Substitutions in an antibody Fv modelled against a Marinomonas EfeO-type cupredoxin-like protein

The binder covered a patch of β-strands and adjoining loops on the EfeO-type cupredoxin-like domain-containing protein from Marinomonas, where acidic side chains lay among aliphatic and aromatic ones. All structures were computed, and each reported effect rested on a model's assessment of the interface, not on measurement.

Target sequence: MPLRNLLLAILFSSACLPAYAERLVLQLTLTPTGFSPKQLTVPANKRIQIKLVNKTQQVAELESYDMKFEKIAVPNGDISVFTGPLKAGKYTFFNDYSDHVTGTVIVKKP

Starting Fv: VH: EVQLVQSGAEVKKPGESLKISCKGSGYIYENDKIAWVRQMPGKGLEWMGMILLFVSASRYSPSFQGQVTISADKSITTAYLQWSSLKASDTAMYYCARTAKDGASYLHYWGQGTLVTVSS VL: DIVMTQTPLSSPVTLGQPASISCRSSQSLQLSEENNRLSWLQQRPGQPPRLLIYKASDRASGVPDRFSGSGAGTDFTLKISRVEAEDVGVYYCMQNRYSPYTFGGGTKVEIK

Numbering was sequential along each chain. The prefixes H: and L: denote the binder's heavy and light chains, and residues without a prefix belong to the target. Each variant was made from, and compared with, the best design up to that point, termed the baseline.

The H:Arg59Trp variant, modelled in complex with the target, appeared to be a weaker binder. In CDR-H2, H:Arg59 had rested against Tyr97 and hydrogen-bonded to Ser98 in a target loop. The tryptophan could not be placed reliably, but a rigid indole was plausibly a poor substitute for a flexible hydrogen-bond donor. Arginine was retained.

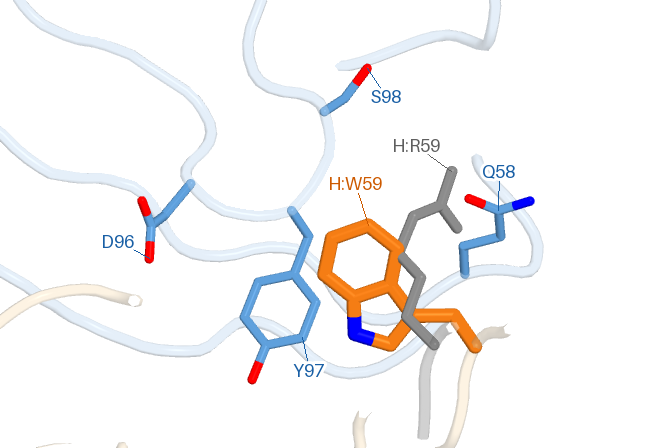
H:Arg59Trp, with the old side chain in gray, the new one in orange, and target residues Gln58, Asp96, Tyr97 and Ser98 in blue. In every panel, a dashed line is a polar contact in that particular model; the discussion ignores those that don't recur across predictions.

Introducing H:Ala57Asp increased the predicted affinity. The CDR-H2 alanine had touched only Val59. Aspartate kept that contact, lay against Tyr97 and hydrogen-bonded to it through both backbone and side chain, while H:Arg59 gained contact with Gln58. The short carboxylate probably helped to anchor the tyrosine's loop, and this variant became the baseline.

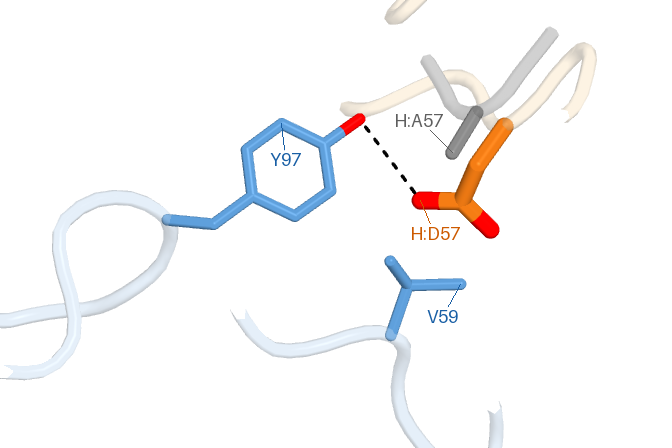
H:Ala57Asp with target residues Val59 and Tyr97.

For H:Met50Arg, computed binding was on par with the baseline. The CDR-H2 methionine had packed against Tyr97, which arginine only grazed. Tyr97 also lost its packing with H:Lys33 and H:Leu52 and its bond to the H:Asp57 backbone. A new hydrogen bond from L:Arg97 to the Asp99 backbone may have compensated, although the contacts did not clearly explain the tie. Methionine stayed.

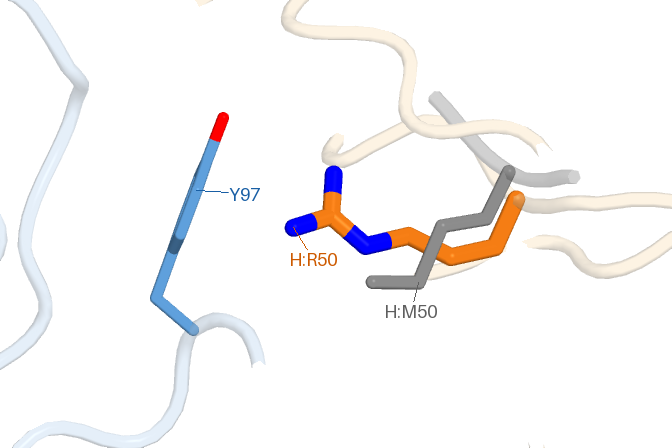
H:Met50Arg with target residue Tyr97.

Upon combining H:Asp57Glu with L:Arg37Lys, the complex was predicted to form far less readily. In the baseline, H:Asp57 held Tyr97, while L:Arg37 in CDR-L1 hydrogen-bonded to Tyr65 and formed a salt bridge with Asp96. Neither replacement had a dependable modelled position. Both preserved charge, suggesting that side-chain geometry mattered, but the loss could not be apportioned between them. Neither was kept.

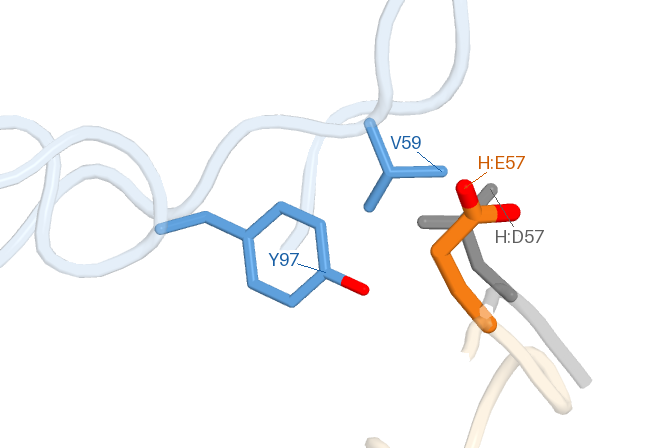
H:Asp57Glu from the double variant, with target residues Val59 and Tyr97.

With H:Asp57Leu, the Fv was expected to bind far more loosely. Leucine resembles aspartate in size and branching, but its side chain cannot hydrogen-bond to Tyr97. Its placement was uncertain, so a poor tolerance for nonpolar bulk here remained an inference. The baseline kept aspartate.

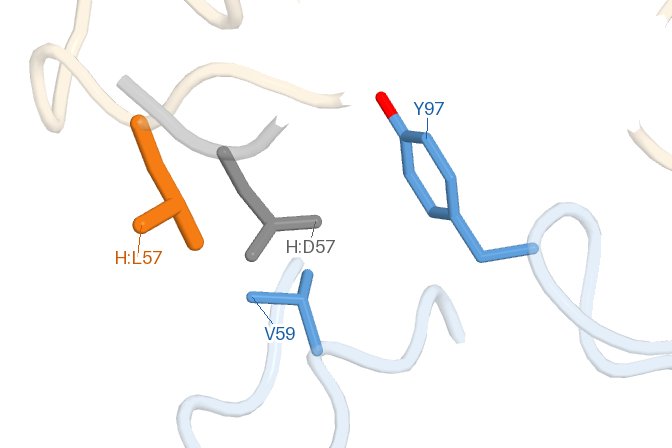
H:Asp57Leu with target residues Val59 and Tyr97.

In the variant carrying H:Ser58Leu and L:Arg37Gln, modelled engagement with the target weakened. Serine and leucine at this CDR-H2 position both merely brushed Tyr97. The shorter, neutral L:Gln37 lost the Asp96 salt bridge and the Tyr65 hydrogen bond, making only marginal contact with Tyr65 and His100. The light-chain change was thus the likelier cause, though it was not tested alone. Both were discarded.

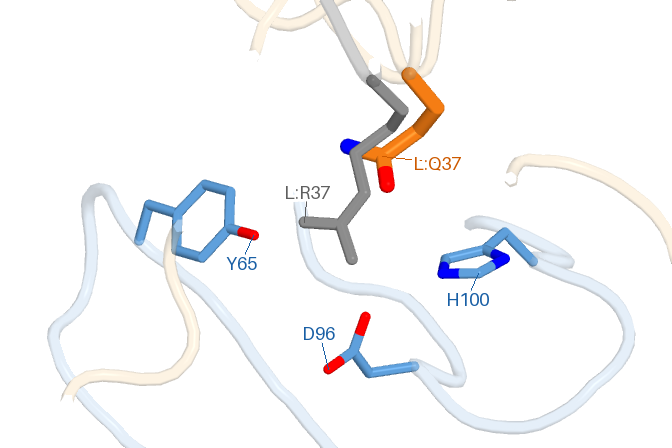
L:Arg37Gln with target residues Tyr65, Asp96 and His100.

Modelled with the target, the L:Leu31Phe variant seemed a weaker binder. The CDR-L1 leucine had fitted against Phe94, His100 and Thr102, and phenylalanine gave up His100. Contacts of L:Ser32 with Thr92 and H:Phe54 with Ile72 also disappeared, suggesting that the larger, flat ring shifted how the Fv sat. Leucine was retained.

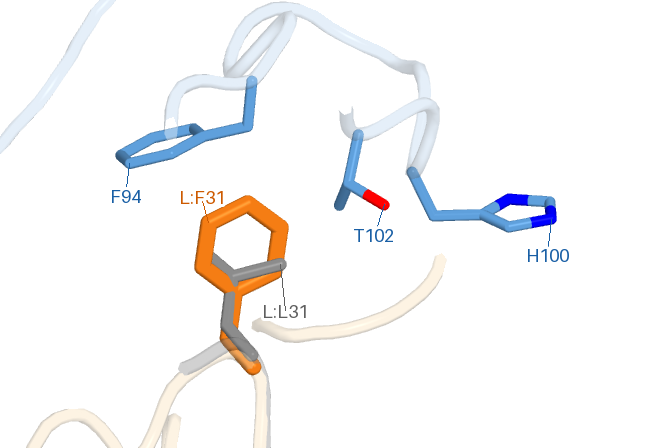
L:Leu31Phe with target residues Phe94, His100 and Thr102.

Introducing L:Leu31Val and L:Asn35Val into CDR-L1 left the predicted affinity essentially unchanged. L:Val31 exchanged leucine's partners for Tyr65, which L:Val35 also touched, as the asparagine had. H:Phe54 lost contact with Ile72. More hydrophobic surroundings for the Tyr65 ring may have offset the lost packing, but the pair was not carried forward.

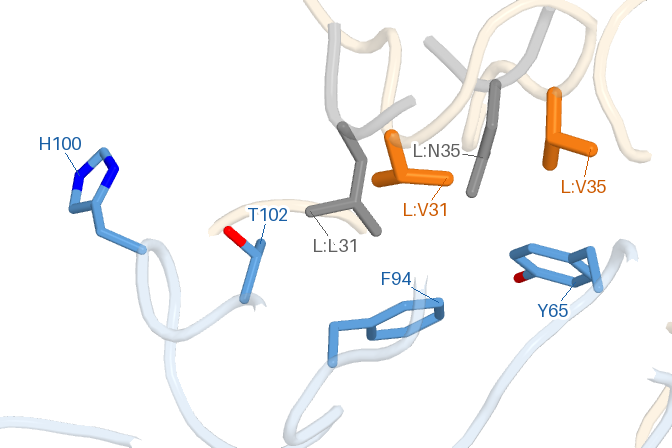
L:Leu31Val and L:Asn35Val with target residues Tyr65, Phe94, His100 and Thr102.

For H:Asn31Gly, computed binding was stronger than that of the baseline. The CDR-H1 asparagine had packed against Glu70 and hydrogen-bonded to it. Glycine bonded to this strand residue through its backbone instead, and neighbouring H:Glu30 gained contact with it. Removing the side chain probably let the loop settle closer to the strand. The substitution joined H:Ala57Asp in the baseline.

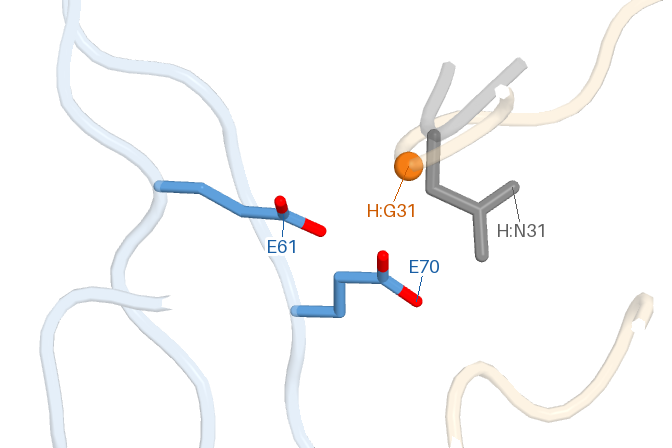
H:Asn31Gly with target residues Glu61 and Glu70.

After the L:Ser32Thr substitution, the complex was predicted to form about as readily as before. The CDR-L1 serine had rested on Thr92, whereas the branched threonine only skimmed Thr92 and Phe94. H:Lys33 lost its salt bridge to Asp96, but His100 gained packing from L:Tyr101 and a hydrogen bond from L:Arg97 to its backbone. These changes may have cancelled out, and serine stayed.

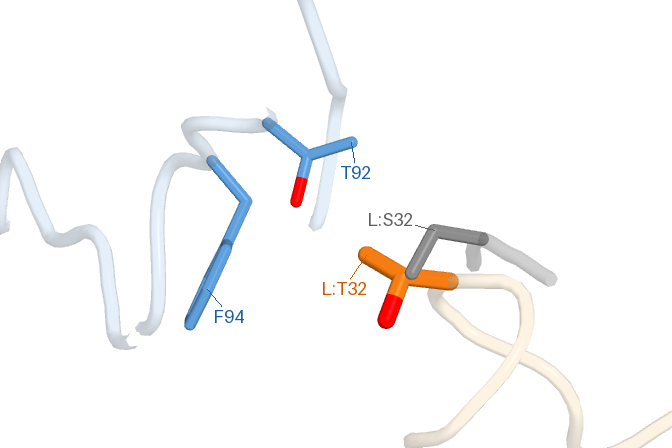
L:Ser32Thr with target residues Thr92 and Phe94.

With H:Leu52Ile and H:Asp57Ala, both in CDR-H2, the Fv was expected to bind more loosely. Leucine had spanned Ile72 and Tyr97, but isoleucine reached only Tyr97. Alanine kept Val59 and surrendered all of aspartate's interactions with Tyr97, which also lost contact with H:Lys33. The result agreed with the earlier advantage of aspartate over alanine, leaving the effect of isoleucine unresolved. Neither was adopted.

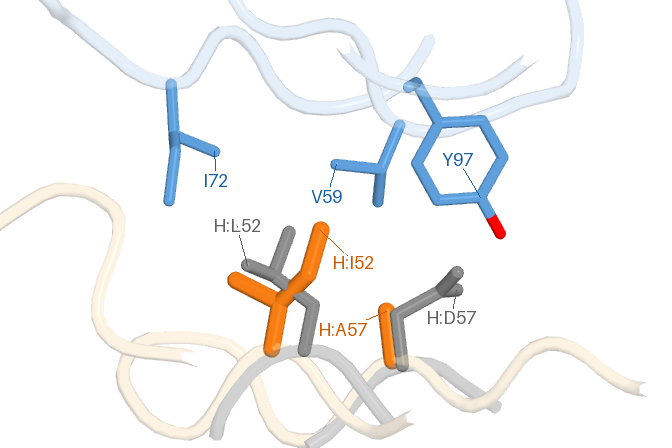
H:Leu52Ile and H:Asp57Ala with target residues Val59, Ile72 and Tyr97.

In the variant combining H:Gly31Tyr and H:Arg59Met, modelled engagement declined. H:Tyr31 lay against Glu70 without glycine's backbone hydrogen bond. H:Met59 touched Tyr97 and Ser98 but lacked arginine's bonds to Ser98 and the Val59 backbone. H:Glu30 also parted from Glu70, and H:Val55 from Ile72. Both substitutions traded hydrogen bonds for packing, so either could have been responsible, and the baseline stood.

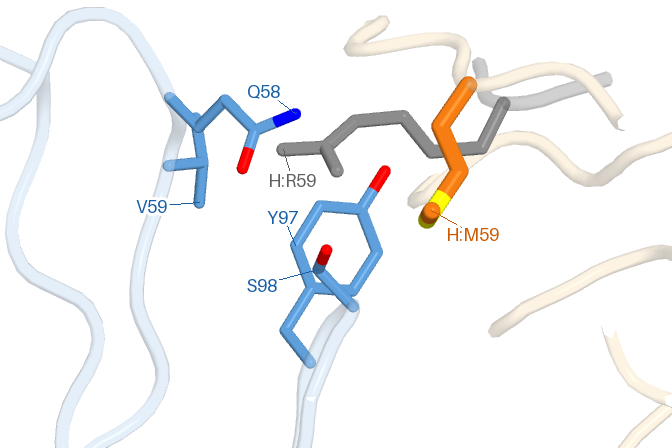
H:Arg59Met with target residues Gln58, Val59, Tyr97 and Ser98.

The single H:Asp57Glu variant, modelled in the complex, appeared to be a weaker binder. Glutamate kept the Val59 contact and the bond from its backbone to Tyr97, but its side chain no longer packed against or bonded to the tyrosine. The bond between H:Gly31 and Glu70 was also lost. The extra methylene probably carried the carboxylate out of position, and aspartate was retained.

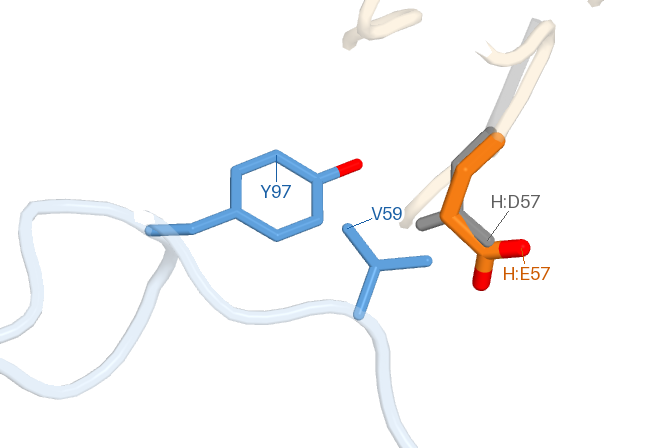
H:Asp57Glu with target residues Val59 and Tyr97.

Introducing L:Asn35Leu and L:Tyr101Phe increased the predicted affinity. In CDR-L1, leucine kept the Tyr65 contact and extended to Phe94, while L:Arg37 gained packing against His100. In CDR-L3, phenylalanine lacked tyrosine's hydrogen bond to the Ser98 backbone and made no persistent target contact. A nonpolar side chain bridging the Tyr65 and Phe94 rings was a plausible source of the gain, although neither substitution was isolated. Both were kept.

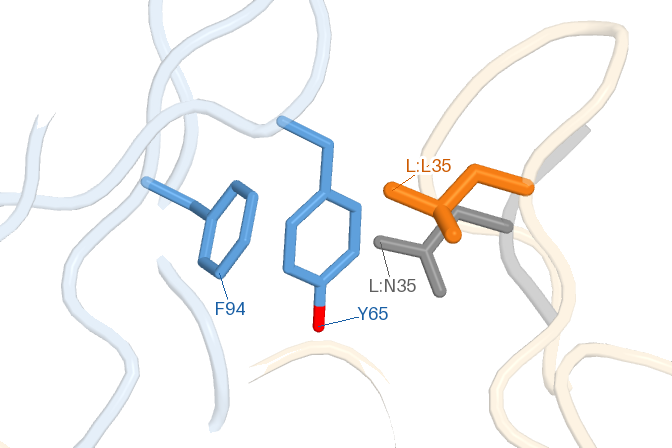
L:Asn35Leu with target residues Tyr65 and Phe94.

The best design overall carried H:Asn31Gly, H:Ala57Asp, L:Asn35Leu and L:Tyr101Phe. Its predicted binding was far stronger than that of the starting Fv, and its interface was modelled with moderate confidence.

Final Fv: VH: EVQLVQSGAEVKKPGESLKISCKGSGYIYEGDKIAWVRQMPGKGLEWMGMILLFVSDSRYSPSFQGQVTISADKSITTAYLQWSSLKASDTAMYYCARTAKDGASYLHYWGQGTLVTVSS VL: DIVMTQTPLSSPVTLGQPASISCRSSQSLQLSEELNRLSWLQQRPGQPPRLLIYKASDRASGVPDRFSGSGAGTDFTLKISRVEAEDVGVYYCMQNRYSPFTFGGGTKVEIK

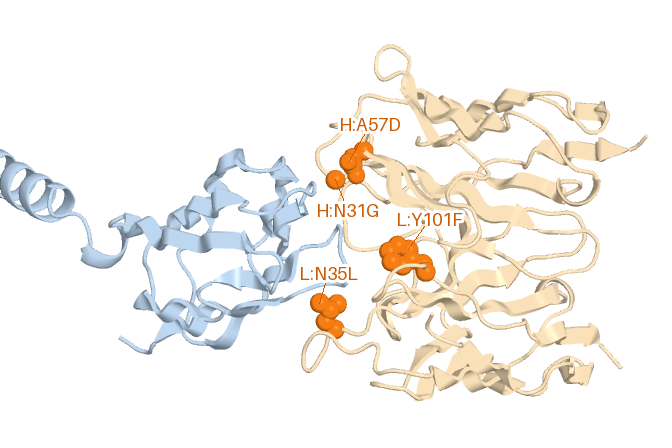
The final complex, with the target in pale blue, the binder in pale orange and the side chains that differ from the start as orange spheres.

Taken together, the predictions favored a binder that held the Asp96 to His100 loop through well-placed polar groups and packed against the neighbouring strands. The clearest preference was for H:Asp57 at Tyr97, over alanine, glutamate and especially leucine. H:Arg59 added hydrogen bonds, and H:Lys33 and L:Arg37 supplied positive charge at Asp96, the lysine also pairing with Glu61. H:Gly31 suited a backbone approach to Glu70. Nonpolar H:Leu52, H:Phe54 and H:Val55 covered Ile72, while aliphatic L:Leu31 and L:Leu35 together covered Tyr65, Phe94 and His100, although support for L:Leu35 and L:Arg37 came only from paired substitutions. The models argued against bulky aromatics in place of H:Arg59 or L:Leu31, against trading hydrogen bonds for packing in the heavy chain, and against assuming that a side chain of equal charge would serve equally well.